# Tuning a minibinder against a Bacillota exonuclease

The target was an exonuclease from Bacillota bacteria, possibly a single domain of the enzyme. The site covered several largely hydrophobic strands, the adjoining loops and part of a helix, with acidic residues alongside.

Target sequence: MNYVVIDLEMCKVPKMYRNKMYKYATEIIEIGTVLLNEDFRQIATLRQYVHPEYGVLDHYISNLTGIQNVQIKNAPLLEEALKHLTNWLGDREYKIFAWSECDFAQLRREIKSKQIEDE

Starting binder sequence: MEINYLRSEDGSSRVQRFAERVRRYLKSKGASRETRARILMILITLQEEGKLDVEEVFEAIKELLN

The two are predicted to dock like this:
């Protein structure tokens, strides 16, 4: 049994950019994935930048995360990033972990809001 | 797809708040994503074994990263 640890980074969505299609204050800009074996040794990692459709990466968040605007502007949208993640995991047997419900909730609401089918 | 995370047996948010405190601390110290992932799995294992004392564990993490 392998363990998959997901860790998200987010940007802010200014109130003026929120609309009926996306009303949330945050948006994913990076999906960090670490694959561990049963002894918690690293097997592989996947770092994926995500292009935010509504949010902006300000200087403060950029410094905190080390993520630059050029990286996220050139990145795929969330749907493509999730397809790549699924392919990267392949047919391995795994359990998925996250630091908190907040990461899971953010992912779920973006999947629903952006009509992504591979939940 | 089931996502797993630290949580109290009684459904309280105490352990979740602890997990976020550790996450923030590790990031502030520049811990790699790999190190943070390994630490998260250790915390989950300690909780499953009934050995997760949040204050002792946090102090141990602070010592490890100094």
């Amino acid at each position: 049994m392998n363990y998959v640890v997901i860790d998200l980074e987010m940007c802010k969505v200014p109130k003026m950019y929120r609309n009926k299609m996306y009303k949330y204050a945050t948006e994913i800009i990076e999906i960090g994935t670490v694959l561990l074996n049963e002894d918690f040794r690293q097997i592989a990692t996947l770092r994926q930048y995500v292009h935010p459709e509504y949010g902006v990466l300000d200087h403060y968040i950029s410094n905190l995360t080390g993520i630059q605007n050029v990286q996220i502007k050139n990145a795929p949208l969330l749907e493509e990033a999730l397809k790549h993640l699924t392919n990267w995991l392949g047919d391995r047997e795994y359990k998925i972990f996250a630091w908190s419900e907040c990461d899971f909730a953010q992912l779920r609401r973006e999947i629903k809001s952006k009509q992504i089918e591979d939940e | 797809m089931e996502i797993n995370y630290l949580r109290s047996e009684d459904g309280s948010s105490r352990v979740q708040r602890f997990a976020e405190r550790v996450r923030r601390y590790l990031k502030s110290k520049g811990a790699s994503r790999e190190t943070r992932a390994r630490i998260l799995m250790i915390l989950i294992t300690l909780q499953e074994e009934g050995k997760l004392d949040v204050e002792e564990v946090f102090e141990a993490i602070k010592e490890l990263l100094n």

The 66-residue binder met this site with its N-terminal loop and first two helices. All structures and binding effects described here were computed, not measured.

## 1. L6P

Binder residue L6, in the N-terminal loop, had no consistent contact with the target. With proline there, predicted affinity increased, and the edit was kept. P6 and binder A19 both settled against target W99, although binder Q16 lost its contacts. Proline restricts the backbone and may have steadied the loop.

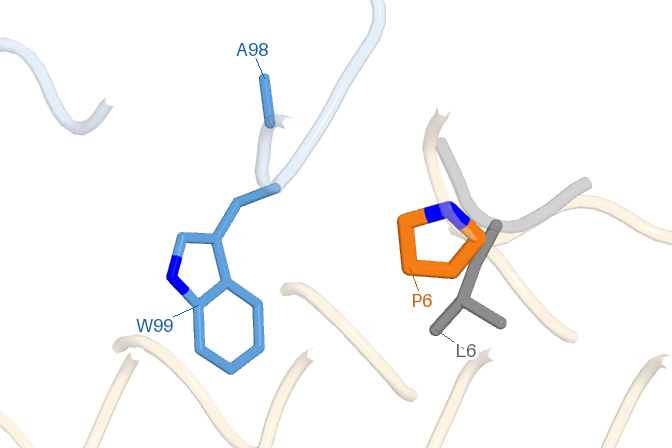
L6P beside target A98 and W99, with the old side chain gray, the new one orange and target residues blue. Dashes in these pictures mark polar contacts in a single prediction; only those that persist from model to model count as bonds in the text.

## 2. L26M

In the first helix, L26 rested against target W99. Methionine left predicted affinity about the same and was not adopted. It made no lasting contact, suggesting that this particular touch on W99 was dispensable.

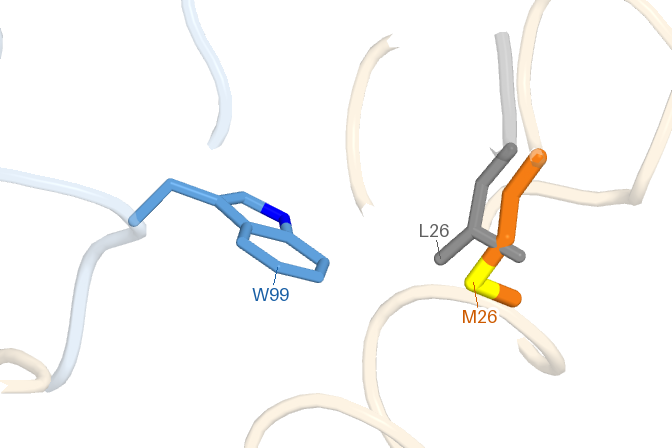
L26M beside target W99.

## 3. E2K/A19G/L40F

Loop residue E2 grazed target I96, A19 in the first helix touched target W99, and L40 in the second lay against target A98 and W99. Predicted affinity decreased sharply. The phenylalanine also reached target V5 and F97, but binder L26 and L43 lost W99, and G19 hardly met it. Crowding by the ring or a helix loosened by glycine could be responsible.

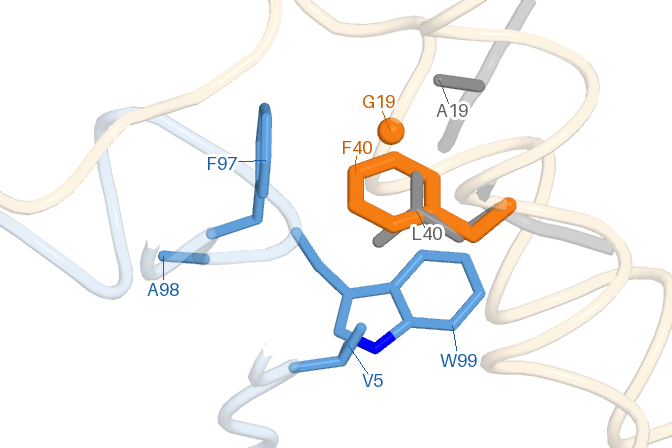
L40F and A19G with target V5, F97, A98 and W99.

## 4. R23Q/E34D/L43F

R23, in the first helix, formed salt bridges with target D7 and D103 and leaned on W99. In the second, E34 touched target Q42 and L43 target W99. This mutant was predicted to weaken binding greatly. Q23 traded the bridges for a hydrogen bond to D7, and F43 left W99; either change may have hurt.

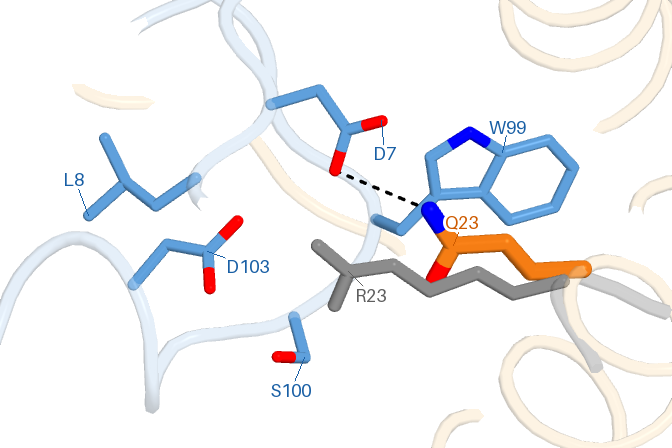
R23Q among target D7, W99 and D103.

## 5. E20K/L40A

E20, in the first helix, hydrogen-bonded to target S100, while L40 met target A98 and W99. A large decrease in predicted affinity followed. K20 lost the hydrogen bond, A40 no longer reached A98, and binder L43 came off W99. Alanine may have left a cavity, though neither edit was tested alone.

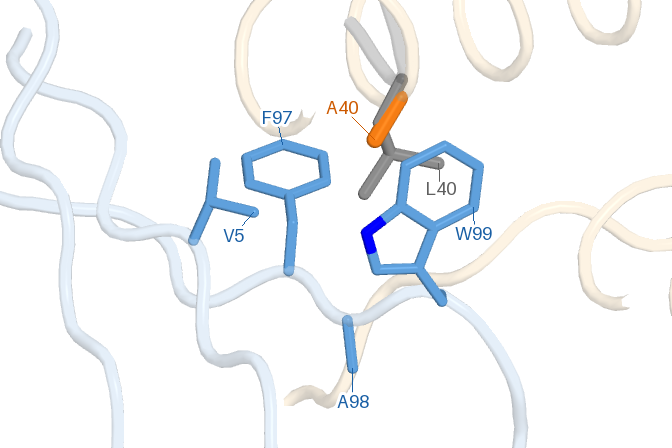
L40A with target V5, F97, A98 and W99.

## 6. L40Y

This mutant changed only L40, the neighbor of target A98 and W99. Predicted affinity fell steeply. Tyrosine reached target V5 and F97 and hydrogen-bonded to the A98 backbone, yet binder A19, L26 and L43 all lost W99. As with phenylalanine, the ring apparently gained contacts at its neighbors' expense.

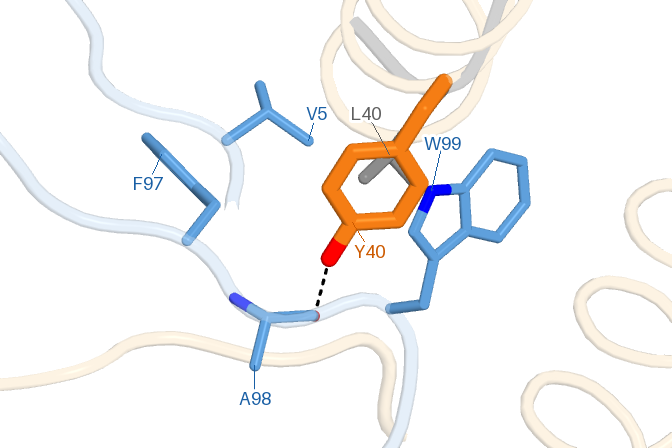
L40Y with target V5, F97, A98 and W99.

## 7. Y5R/E34D/I44P

Loop residue Y5 lay against target S100 and E101; in the second helix, E34 touched target Q42 and I44 target F97. Binding was predicted to weaken drastically. No reliable bound arrangement emerged, so contacts cannot explain why, but proline within a helix is a plausible culprit.

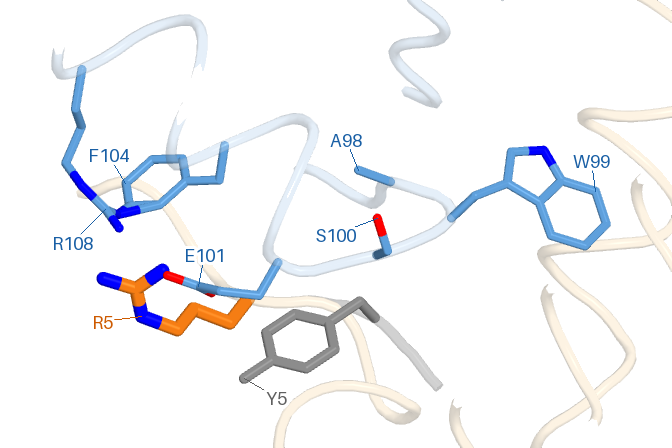
Y5R laid onto the earlier design's pose, near target S100, E101, F104 and R108.

## 8. Y5F/L43F

Y5 bordered target S100 and E101, and L43 flanked target W99. With both turned into phenylalanine, predicted affinity decreased. F5 added target F104, but binder F43 and A19 lost W99. Both mutants carrying L43F lost that residue's contact, hinting that the ring fitted poorly.

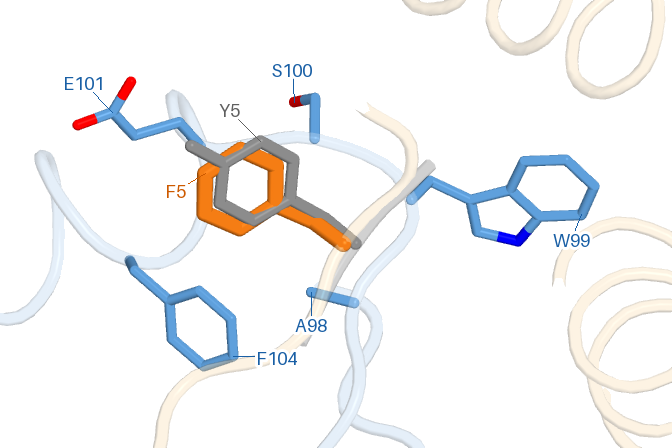
Y5F near target S100, E101 and F104.

## 9. M1F/E34A/R38E

M1 touched target I96, and E34 target Q42. R38, in the second helix, hydrogen-bonded to the backbone of target F40, close to the target's positive R41. The combination was predicted to weaken binding. E38 met R41 and bonded to the Q42 backbone instead, while binder I42 lost F40. Losing hold of F40 may have outweighed any relief from charge repulsion.

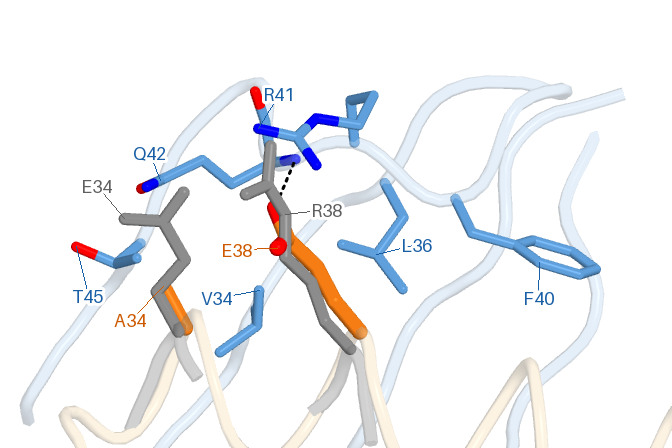
R38E and E34A with target F40, R41 and Q42.

## 10. A37W

A37, in the second helix, nestled against target strand residues V5 and V34. Tryptophan brought a large decrease in predicted affinity, and the binder could not be placed with confidence. A space suited to a methyl group probably could not hold an indole.

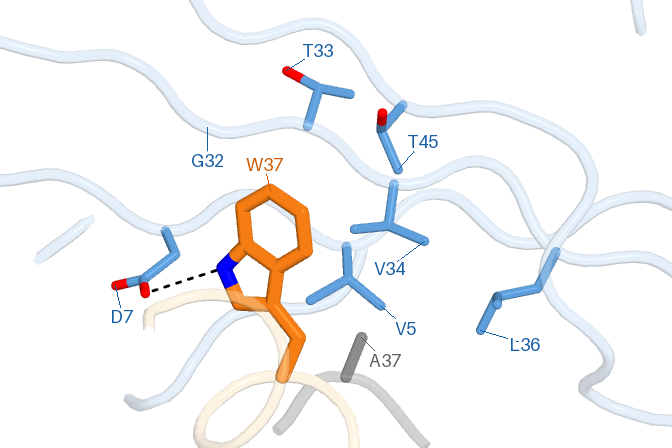
A37W facing target V5, V34 and L36.

## 11. M41K

One turn along, M41 sat among target Y3, V5, F40 and F97. Lysine was predicted to weaken binding severely. It kept the aromatic neighbors but lost V5, and burying a charge in this hydrophobic pocket was probably costly.

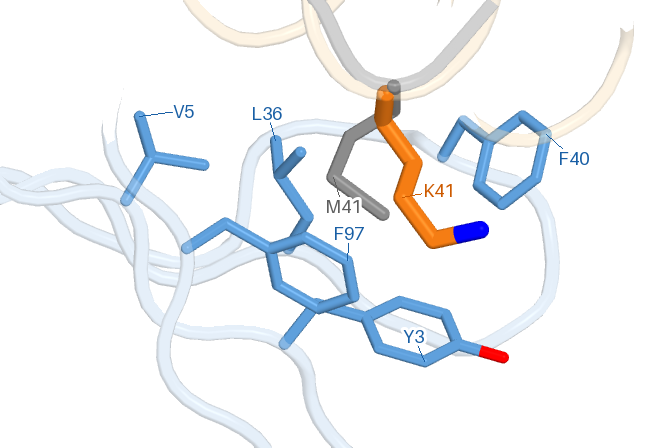
M41K among target Y3, V5, F40 and F97.

## 12. R23L/I44W

R23 paired with target D7 and D103 and touched W99, while I44 met target F97. Predicted affinity decreased greatly. L23 retained only W99, W44 stayed on F97, and binder P6 lost W99. Missing polar contacts, added bulk at position 44, or both could account for it.

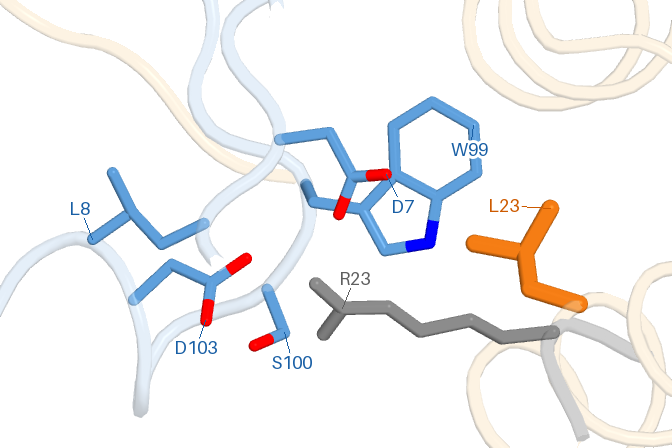
R23L among target D7, W99 and D103.

## 13. N4E

Loop residue N4 ran along a target strand, touching F97 and hydrogen-bonding to the backbones of I96 and A98. Glutamate decreased predicted affinity. E4 still met all of these, though it bonded to I96 through its backbone rather than its side chain. The contacts offer no clear explanation.

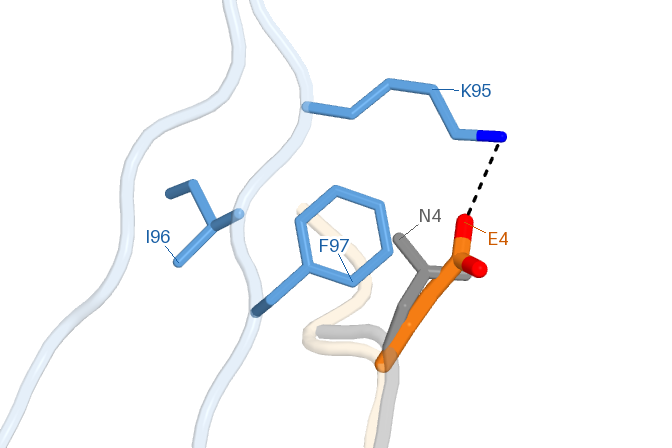
N4E alongside target K95, I96 and F97.

## 14. R23F/E34S/R38L

R23 bridged to target D7 and D103, E34 touched target Q42, and R38 bonded to the target's F40 backbone. Predicted affinity was essentially unchanged, so the best design so far stood. F23 lay against target W99, S34 hydrogen-bonded to Q42, and L38 contacted F40. The salt bridges thus seemed replaceable, although the other edits may have compensated.

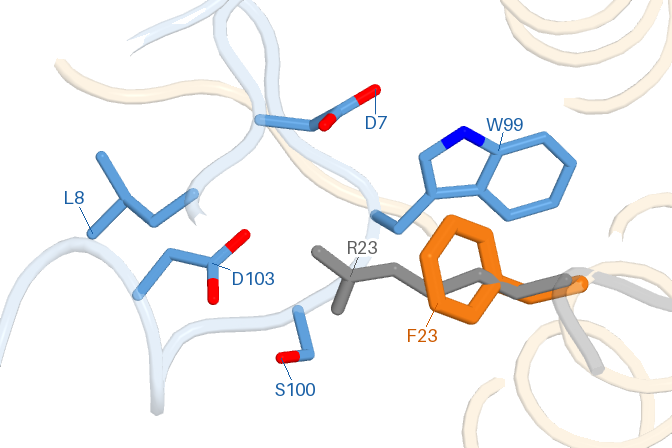
R23F among target D7, W99 and D103.

## 15. I3L/R23Y

Loop residue I3 touched target F104, and R23 engaged target D7, D103 and W99. The pair was predicted to strengthen binding and joined L6P in the best design so far. L3 kept F104, while Y23 lay against W99 and hydrogen-bonded to D7. A ring tipped with a hydroxyl may suit this half-aromatic, half-acidic spot, but I3L's share is unknown.

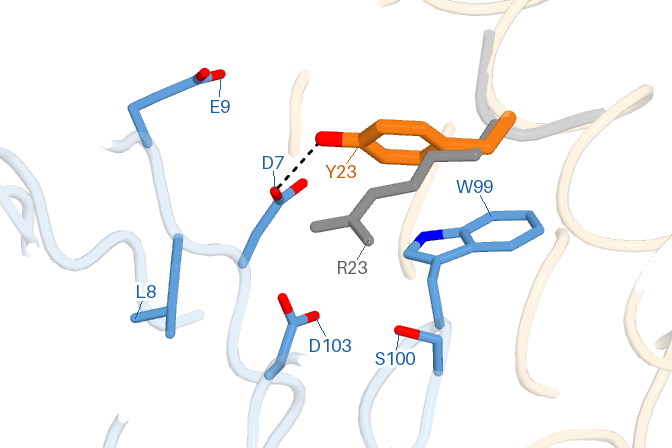
R23Y among target D7, W99 and D103.

## 16. K27R/E48D

K27, in the first helix, formed a salt bridge with target E9; E48, in the second, had no regular target partner. Predicted affinity hardly moved, and neither edit was kept. R27 preserved the bridge, as expected of another positive residue, and binder R33 also reached E9 without evident benefit.

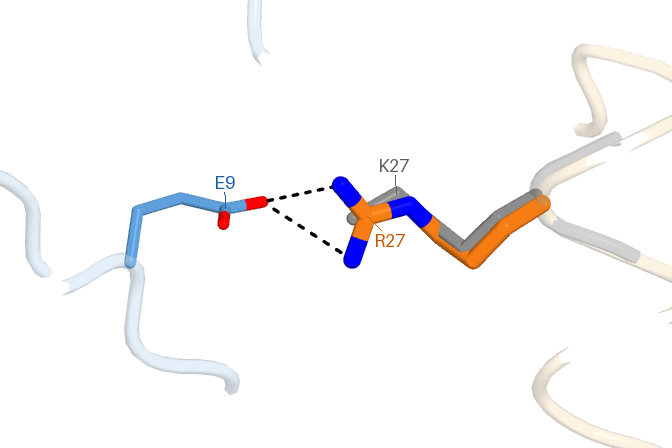
K27R beside target E9.

## 17. E2P/N4Y/I44M

E2 brushed target I96, N4 followed the target strand from I96 to A98, and I44 touched target F97. Predicted affinity increased, and all three edits were carried forward. Y4 kept the backbone hydrogen bonds and added target K95, while M44 stayed on F97. Binder M1 gained target Y94, and L3 gained I96. The loop, perhaps stiffened by P2, seemed to fit more closely, though no single edit can be credited.

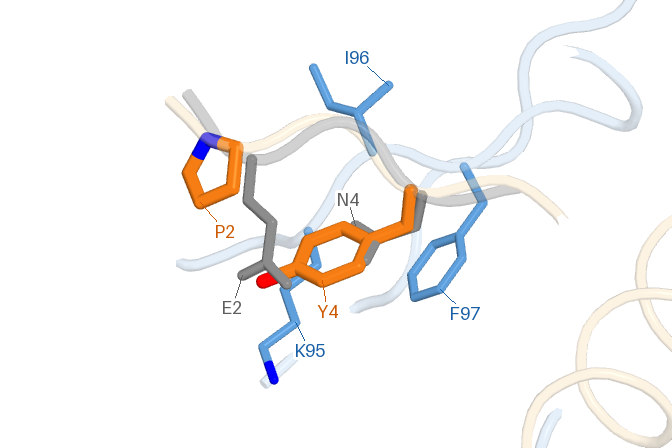
N4Y and E2P alongside target K95, I96 and F97.

## 18. K27R/E48D/E63R

K27 paired with target E9, whereas E48 and the third helix's E63 had no stable target contacts. Predicted binding stayed about level, and the edits were dropped. R27 kept the bridge and the others remained off the interface, which probably explains the indifference.

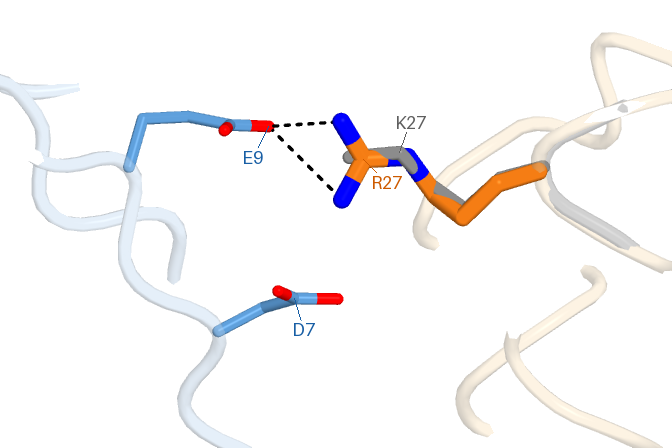
K27R near target D7 and E9.

## What this target wants

The best design overall carried E2P/I3L/N4Y/L6P/R23Y/I44M, and its predicted affinity was far higher than the starting binder's.

Final sequence: MPLYYPRSEDGSSRVQRFAERVYRYLKSKGASRETRARILMILMTLQEEGKLDVEEVFEAIKELLN

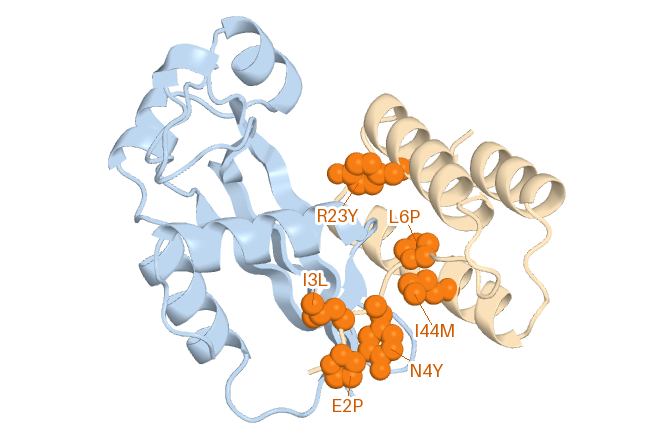
The final complex, with the target pale blue, the binder pale orange and side chains changed from the start as orange spheres.

The predictions favored a binder that surrounds target W99, here using P6, A19, V22, Y23, L26, L40 and L43. Proline at position 6 helped on its own. Leucine at 40 fared better than mutants with alanine or a ring there, and tyrosine at 23 served both W99 and target D7.

They also favored an N-terminal loop paired, backbone to backbone, with the target strand around F97, as in the design with P2, L3 and Y4. The second helix did best with a small residue at 37 and a hydrophobic one at 41. Positive side chains at 27, 33 and 36 matched target E9, E30 and D7, respectively.

The predictions argued against bulk at binder positions 37 and 40 and a charged lysine at 41. Less certainly, since these edits came in combinations, they disfavored phenylalanine at 43 and glycine or proline within the contacting helices.